Client: My target is an archaeal protein containing a PadR transcription regulator N-terminal domain: MPQGVPGGWGRGRGFMGSYLPLIILKLIKEKGSVHGYEIMKIVENLFETSVPPGMVYMYLRRMEHRGLVMSEWDTSSSPPRRIYKITPLGESYFSSVTQYLKILKKVLDYICEEC

My starting design is a 72-residue minibinder: MSKKSKKKKILIELAEEMIRNATPFIEFLLLLMGDDDGDDDPDDDEARAAARAAIADIIAVIIALRRAIQQQ

The predicted pose of the binder on its target:
């Protein structure tokens, strides 16, 4: 998708860009373990557009640095691939954020009674 | 309870829940912003902009709810 749409990825325009790191964490939690390339494909399908690969891998790197996920080489395939798993700290953050999202949904339902 | 009074009670409860639960999400976004170490990484700049925008949206929703309560 060209950058002709106001805001673009990661620039604070459109809710989807703001929630990308949460979507990534959710995918890792729900799959139990997941390869980085699988995360990329799922995110691209969800948004129906190309997602900058650097942005997704930047979030994965930061989540790992902060202890929310862990990764290792999956050497059972050729070539070896990076696989990601959620940590207990990541589970705690995800649970807290999903509580906020549930409340936001209630707010949106009352604001937009016909949505 | 009247329709107007019931609506105000719901709005107050939502505002209180938003305040209680926004802090963990803001902390999550701040955790992922990274340090500004001056290395002008475009992906880093985009992540910081996204985090700031999401935090601003959270604050705006809380303010809007407080205003709606005052107007009830």
């Amino acid at each position: 998708m060209p950058q002709g749409v106001p805001g673009g990825w990661g620039r604070g325009r459109g809710f989807m860009g703001s929630y990308l790191p949460l979507i990534i964490l959710k995918l890792i939690k729900e799959k139990g373990s997941v390869h980085g390339y699988e995360i990329m494909k799922i995110v691209e399908n969800l948004f129906e557009t190309s997602v900058p690969p650097g942005m997704v891998y930047m979030y994965l790197r930061r989540m790992e640095h902060r202890g929310l996920v862990m990764s290792e080489w999956d050497t059972s395939s050729s070539p070896p691939r990076r696989i990601y798993k959620i940590t207990p700290l990541g589970e705690s953050y995800f649970s807290s954020v999903t509580q906020y999202l549930k409340i936001l949904k209630k707010v949106l339902d009352y604001i937009c009674e016909e949505c | 309870m009247s329709k107007k009074s019931k609506k105000k009670k719901i709005l107050i409860e939502l505002a209180e829940e938003m305040i209680r639960n926004a802090t963990p999400f803001i902390e999550f976004l701040l955790l992922l912003m990274g340090d500004d170490d001056g290395d002008d990484d475009p992906d880093d700049d985009e992540a910081r902009a996204a985090a700031r925008a999401a935090i601003a949206d959270i604050i705006a929703v809380i303010i809007a709810l407080r205003r709606a309560i005052q107007q009830q």

What does the site look like?

Consultant: The binder's first helix lies along a largely hydrophobic stretch of the target, including Leu22, Tyr93, Val97, Tyr100, Ile103 and Val107. Its second helix meets target Met55, Met58 and Tyr59, beside positively charged Arg62. Every structure and effect I describe is computed, not measured.

Client: Binder Asn21 rests against target Tyr100 and Ile103, while binder Ala50 grazes target Gly17, Ser18 and Tyr59. Is binding impaired by N21L+A50D?

Consultant: Yes, it is predicted to be impaired. This candidate has no reliable placement, so contacts cannot explain the loss, and neither replacement can be blamed alone. The starting design remains the template, meaning the best design so far.

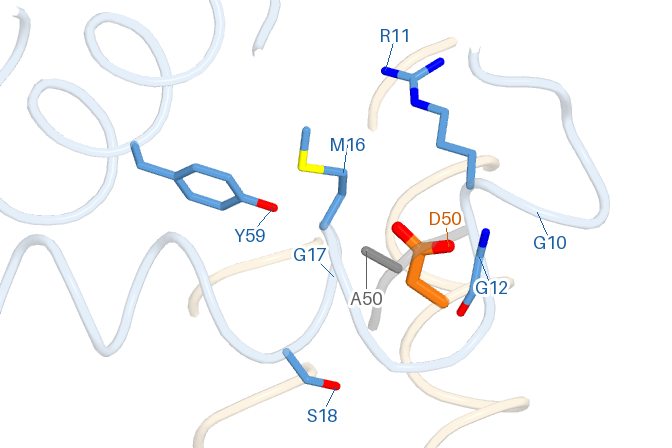
A50D near target Gly17, Ser18 and Tyr59, with the old side chain gray, the new one orange and target residues blue. Each close-up shows one of several predicted models, with close polar atoms joined by dashes; the description keeps to bonds found in a majority of the models.

Client: In the binder, Phe28 contacts target Pro21, Leu22, Leu25, Leu68, Tyr93 and Val97. Binder Met33 makes a backbone hydrogen bond, and Asp44 a salt bridge, to target Arg62; binder Ala50 hardly engages. Suppose F28L+M33A+D44A+A50D were present. Would this be a poorer binder?

Consultant: No, the prediction is a better one, and it becomes the template. Binder Leu28 keeps only target Tyr93, and the new alanines make little contact. Binder Asp50 meets target Gly17 and forms a backbone hydrogen bond with target Ser18. That may offset the lost packing, but no single replacement can take the credit.

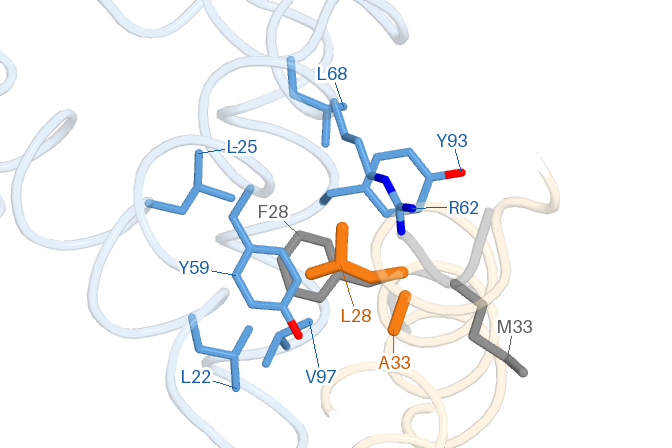
F28L+M33A with target Leu22, Arg62, Leu68 and Tyr93.

Client: Binder Glu17 lies against target Ile103. Is the E17Y candidate a stronger binder than the template?

Consultant: No, it is predicted to be far weaker. Its position on the target is uncertain, so I can only suggest that an aromatic ring is too bulky here.

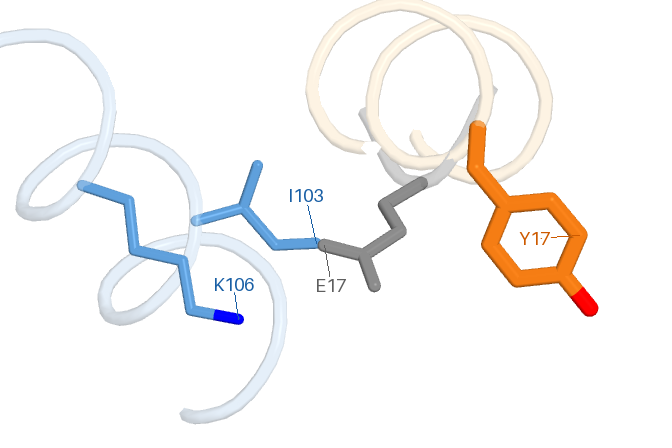
E17Y laid onto the earlier design's pose, beside target Ile103 and Lys106.

Client: Binder Leu65, on the second helix, touches target Val107. Would you classify L65Y as affinity-enhancing, affinity-reducing or neutral?

Consultant: Strongly affinity-reducing, by prediction. No dependable arrangement emerges. Tyrosine's longer, polar-tipped side chain may fit poorly where leucine makes a compact hydrophobic contact.

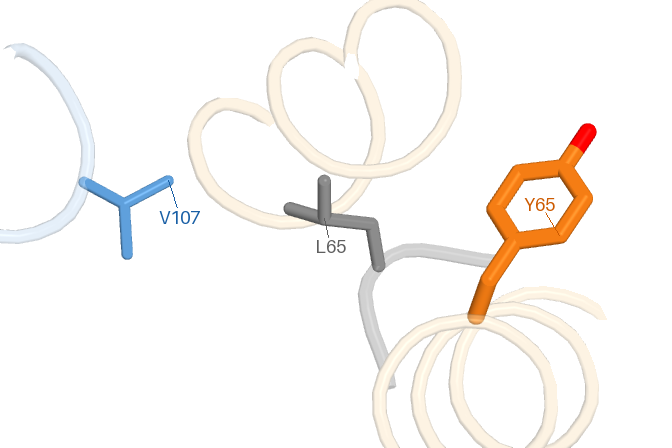
L65Y beside target Val107.

Client: Binder Asp43 contacts target Gly54 and Met55, hydrogen-bonding to the latter's backbone. Binder Glu46 touches target Met55 and forms a salt bridge with target Arg13. What is the impact of D43S+E46Q on binding strength?

Consultant: Predicted binding strength increases, and both replacements enter the template. Binder Ser43 keeps the hydrogen bond and touches target Met55 and Met58, while binder Gln46 stays against target Met55. Binder Asp41 also gains a salt bridge to target Arg61. Neutral side chains may suit these methionines better than acids do, though the two effects cannot be separated.

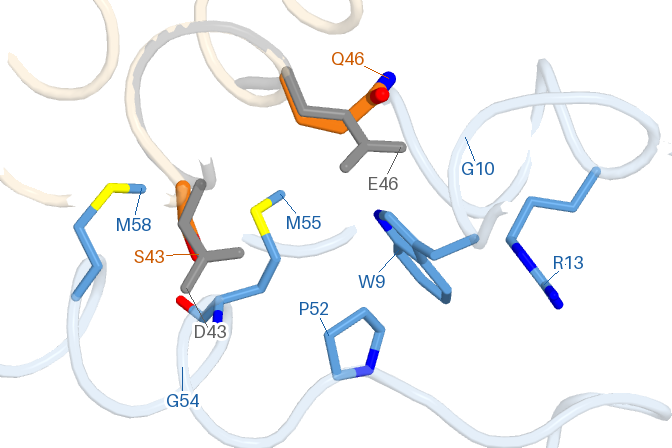
D43S+E46Q with target Arg13, Gly54, Met55 and Met58.

Client: Binder Leu14 meets target Lys106 and Val107, and binder Asp41 meets target Met58 and Arg61. Binder Gln46 touches target Met55, and binder Ala54 skims target Ser18. How's binding affected by L14M+D41A+Q46S+A54V?

Consultant: Negatively, in the prediction. Binder Met14 contacts target Val107 and Tyr110, binder Ser46 keeps target Met55, and binder Val54 reaches target Ser18 and Tyr19. Binder Ala41 has no lasting contact. Losing its salt bridge could matter, but so could the other replacements.

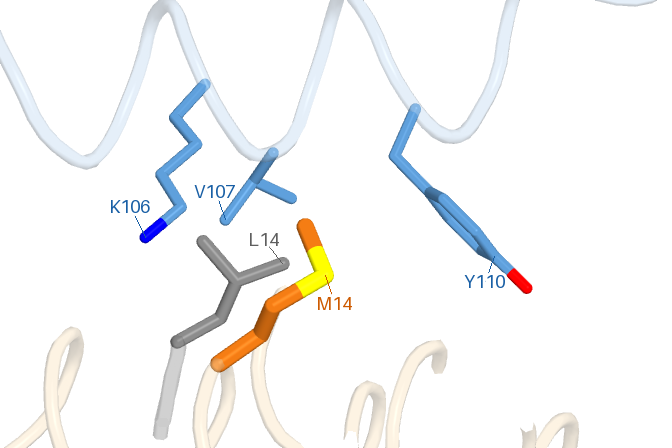
L14M with target Lys106, Val107 and Tyr110.

Client: Binder Glu27 only brushes target Tyr93, while binder Ala47 sits against target Met58 and Tyr59. Is binding impaired by E27D+A47N?

Consultant: Yes, predicted binding is severely impaired, with no trustworthy pose to inspect. A polar amide might be unwelcome against that methionine and tyrosine, but this pair alone cannot establish it.

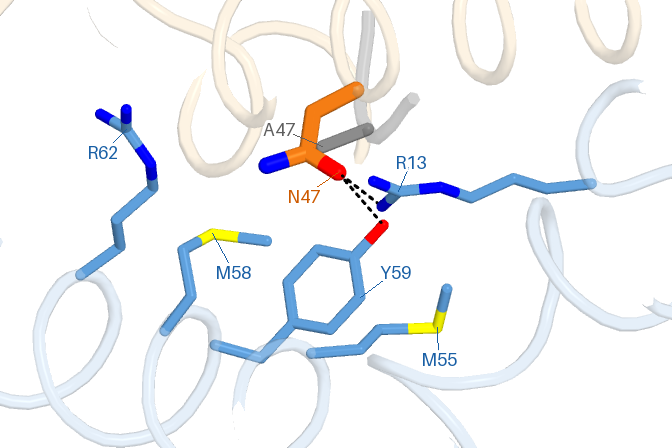
A47N near target Met58, Tyr59 and Arg62.

Client: Suppose only E27D were present, at that marginal contact with target Tyr93. Would this be a poorer binder?

Consultant: No, it is expected to be about as good as before, and the template stays unchanged. Binder Asp27 likewise hardly reaches target Tyr93. That points to A47N as the likely cause of the previous loss.

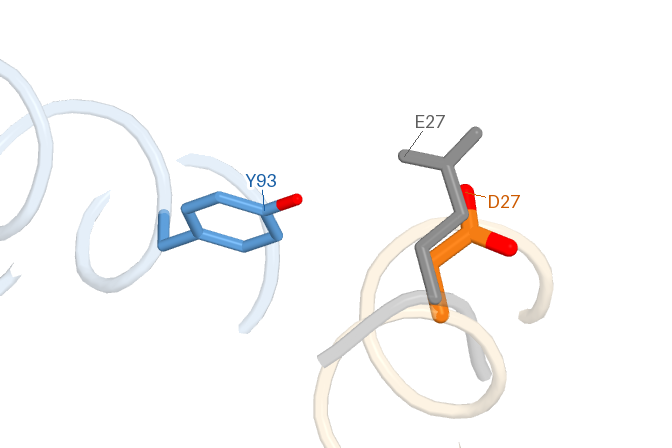
E27D beside target Tyr93.

Client: Binder Leu32 nestles among target Tyr59, Arg62, Met63 and Leu68, with a backbone hydrogen bond to that arginine. Is the L32Y candidate a stronger binder than the template?

Consultant: No, its computed binding is much weaker. The complex is too uncertain to assign contacts, but this recess plausibly lacks room for a ring and its hydroxyl.

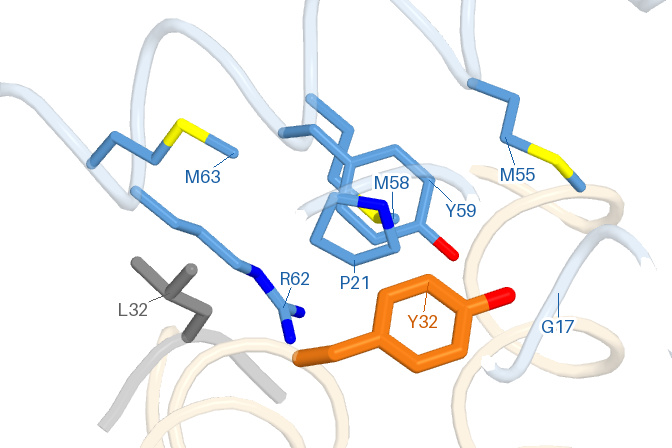
L32Y with target Pro21, Tyr59, Arg62 and Met63.

Client: Binder Ala44, early in the second helix, makes glancing contact with target Met58 and Arg62. How would you classify A44P?

Consultant: As affinity-reducing in the prediction. Binder Pro44 is just as peripheral, but binder Asp39 loses its salt bridge to target Arg62, and binder Asp41 leaves target Met58. Proline's constrained backbone may reposition the preceding loop.

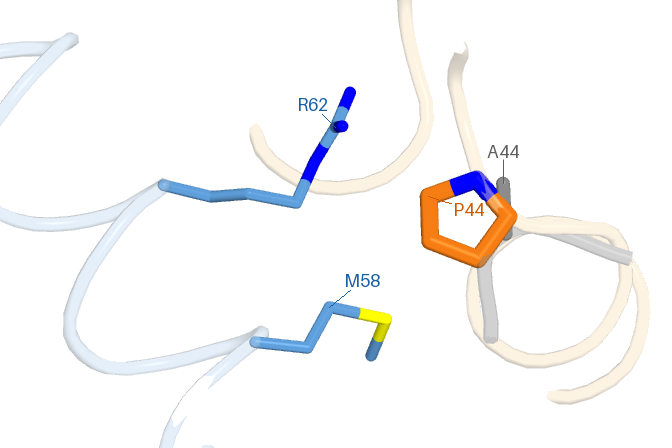
A44P near target Met58 and Arg62.

Client: Binder Ala47 still rests on target Met58 and Tyr59. What impact does A47V have on binding strength?

Consultant: Modelled binding strength increases, so the template takes this replacement. Binder Val47 keeps both contacts and adds target Arg62. A little more hydrophobic bulk probably fills the space, whereas similarly sized but polar asparagine appears unsuitable.

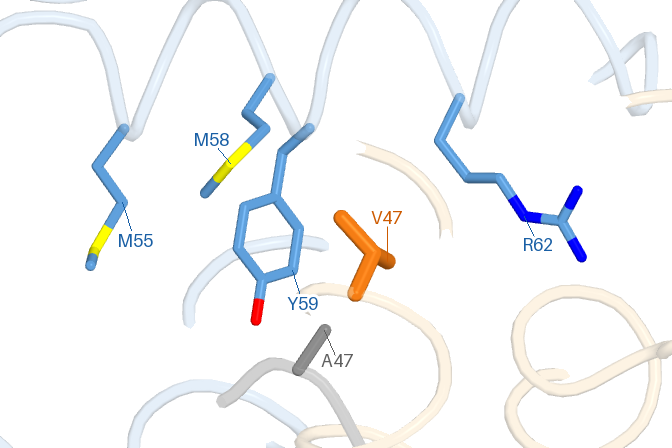
A47V with target Met55, Met58, Tyr59 and Arg62.

Client: Binder Leu14 touches target Lys106 and Val107, and binder Phe25 touches target Ser18, Leu22, Val97 and Tyr100. Binder Leu32 now meets target Pro21, Met63 and Arg62, while binder Ala51 grazes target Gly17. How's binding affected by L14Y+F25I+L32I+A51I?

Consultant: Negatively, according to the prediction. Yet all the new residues find partners: binder Tyr14 on target Ile103, Lys106 and Tyr110; binder Ile25 on target Leu22, Ser96, Val97 and Tyr100; binder Ile32 on target Tyr59, Arg62, Met63 and Leu68; and binder Ile51 on target Tyr59. These contacts do not explain the loss or single out a replacement.

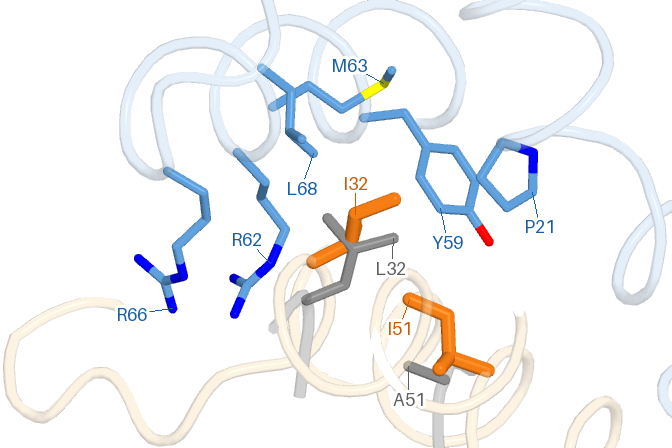
L32I+A51I with target Tyr59, Arg62, Met63 and Leu68.

Client: Binder Asp41, in the loop, forms a salt bridge with target Arg61. Is binding impaired by D41S?

Consultant: Yes, the prediction shows impaired binding. Binder Ser41 hydrogen-bonds to target Arg62 instead. A neutral hydroxyl probably cannot replace a negative charge beside these arginines, which also fits the loss in the candidate containing D41A.

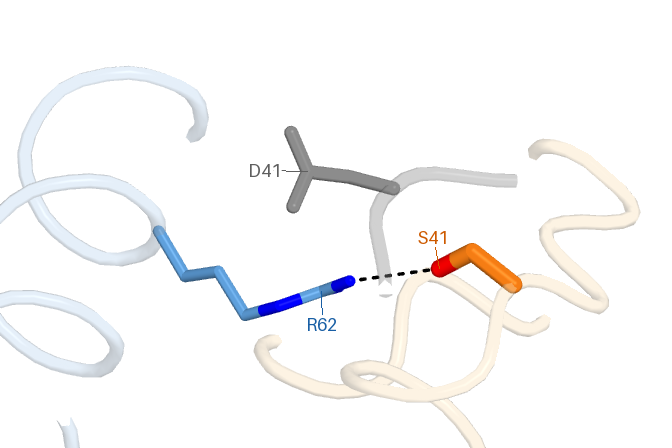
D41S near target Arg62, with the old binder laid onto the new pose.

Client: Binder Phe25 sits among target Ser18, Leu22, Val97 and Tyr100. Suppose F25Y were present. Would this become a poorer binder?

Consultant: No, a better one is predicted, and it becomes the template. Binder Tyr25 lies against target Tyr19, Leu22, Val97 and Tyr100, and hydrogen-bonds to the backbone of target Ser18. The likely advantage is that the ring preserves the packing while the added hydroxyl finds a polar partner.

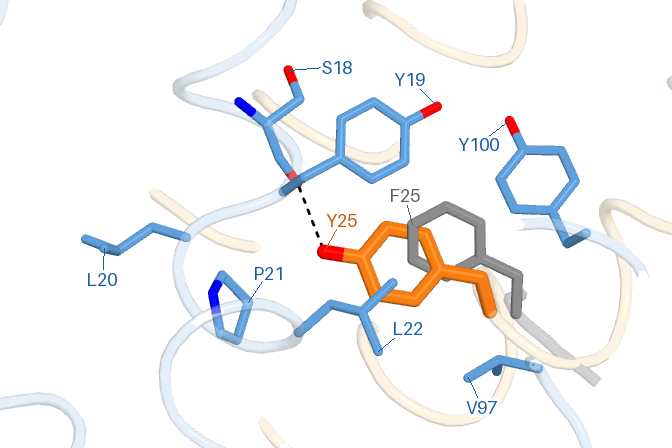
F25Y with target Ser18, Tyr19, Leu22, Val97 and Tyr100.

Client: Binder Ala51 now just reaches target Tyr59. Is the A51L candidate a stronger binder than the template?

Consultant: No, it is predicted to be far weaker. Binder Leu51 does press against target Tyr59, but the first helix loses contacts with target Tyr19, Lys106 and Tyr110. Extra bulk may shift the binder out of place, consistent with the loss in the candidate containing A51I.

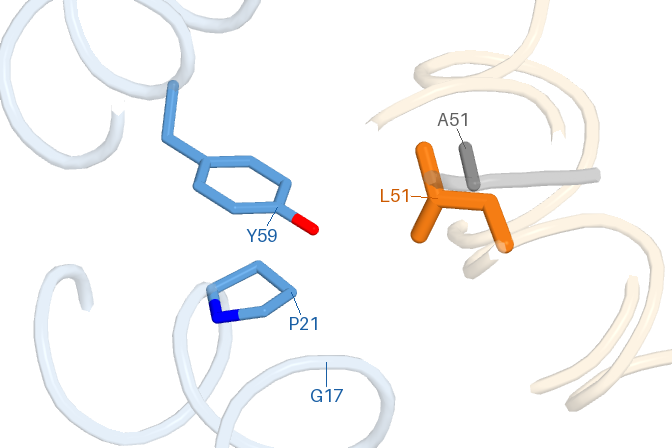
A51L with target Gly17, Pro21 and Tyr59.

Client: Binder Glu17 touches target Ile103 and now forms a salt bridge with target Lys106. Is E17Q affinity-enhancing, affinity-reducing or neutral?

Consultant: Neutral, as modelled, so the template keeps glutamate. Binder Gln17 retains target Ile103 without the salt bridge. Taken with E17Y, this suggests that size and flexibility matter more here than charge.

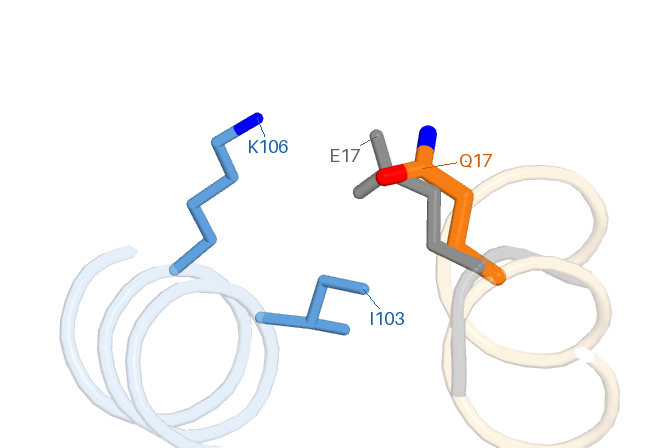
E17Q beside target Ile103 and Lys106.

Client: Which design is best overall?

Consultant: The one carrying F25Y+F28L+M33A+D43S+D44A+E46Q+A47V+A50D. It is predicted to bind far better than the start, with a confidently modelled interface.

Its sequence is: MSKKSKKKKILIELAEEMIRNATPYIELLLLLAGDDDGDDDPSADQVRADARAAIADIIAVIIALRRAIQQQ

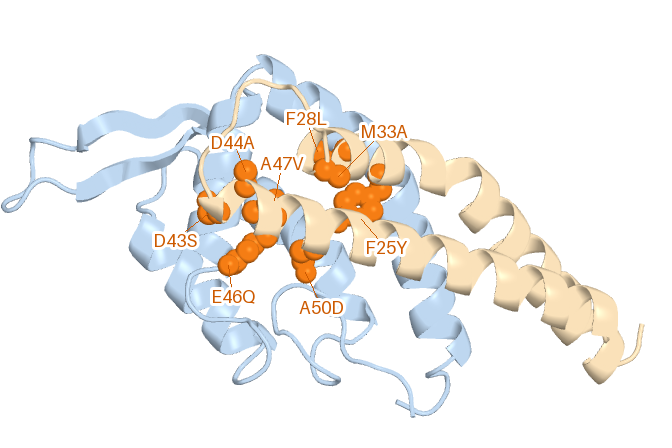
The whole final complex, with the target pale blue, the binder pale orange and side chains that differ from the start as orange spheres.

Client: What does this target want from a binder?

Consultant: The predictions favor a largely hydrophobic face on the first helix. Binder Ile10, Leu14 and Met18 cover the target helix from Tyr100 to Tyr110, and binder Leu28 and Leu31 cover target Leu68 and Tyr93. Leucine suits binder position 32, while tyrosine at 25 combines ring packing with a hydrogen bond. Position 17 accepts glutamate or glutamine.

In the loop they favor acids, with binder Asp37, Asp39 and Asp41 facing the target's cluster of Arg61, Arg62 and Arg66, though only position 41 is varied. On the second helix they favor neutral polar residues at 43 and 46, taken together, valine at 47 and a small residue at 51. Binder Asp50 ends up hydrogen-bonded to target Trp9 and Tyr59 and paired with target Arg13, although its own contribution is never isolated.

They disfavor tyrosine at binder positions 17, 32 and 65, proline at 44, leucine at 51, losing the charge at 41, and probably asparagine at 47.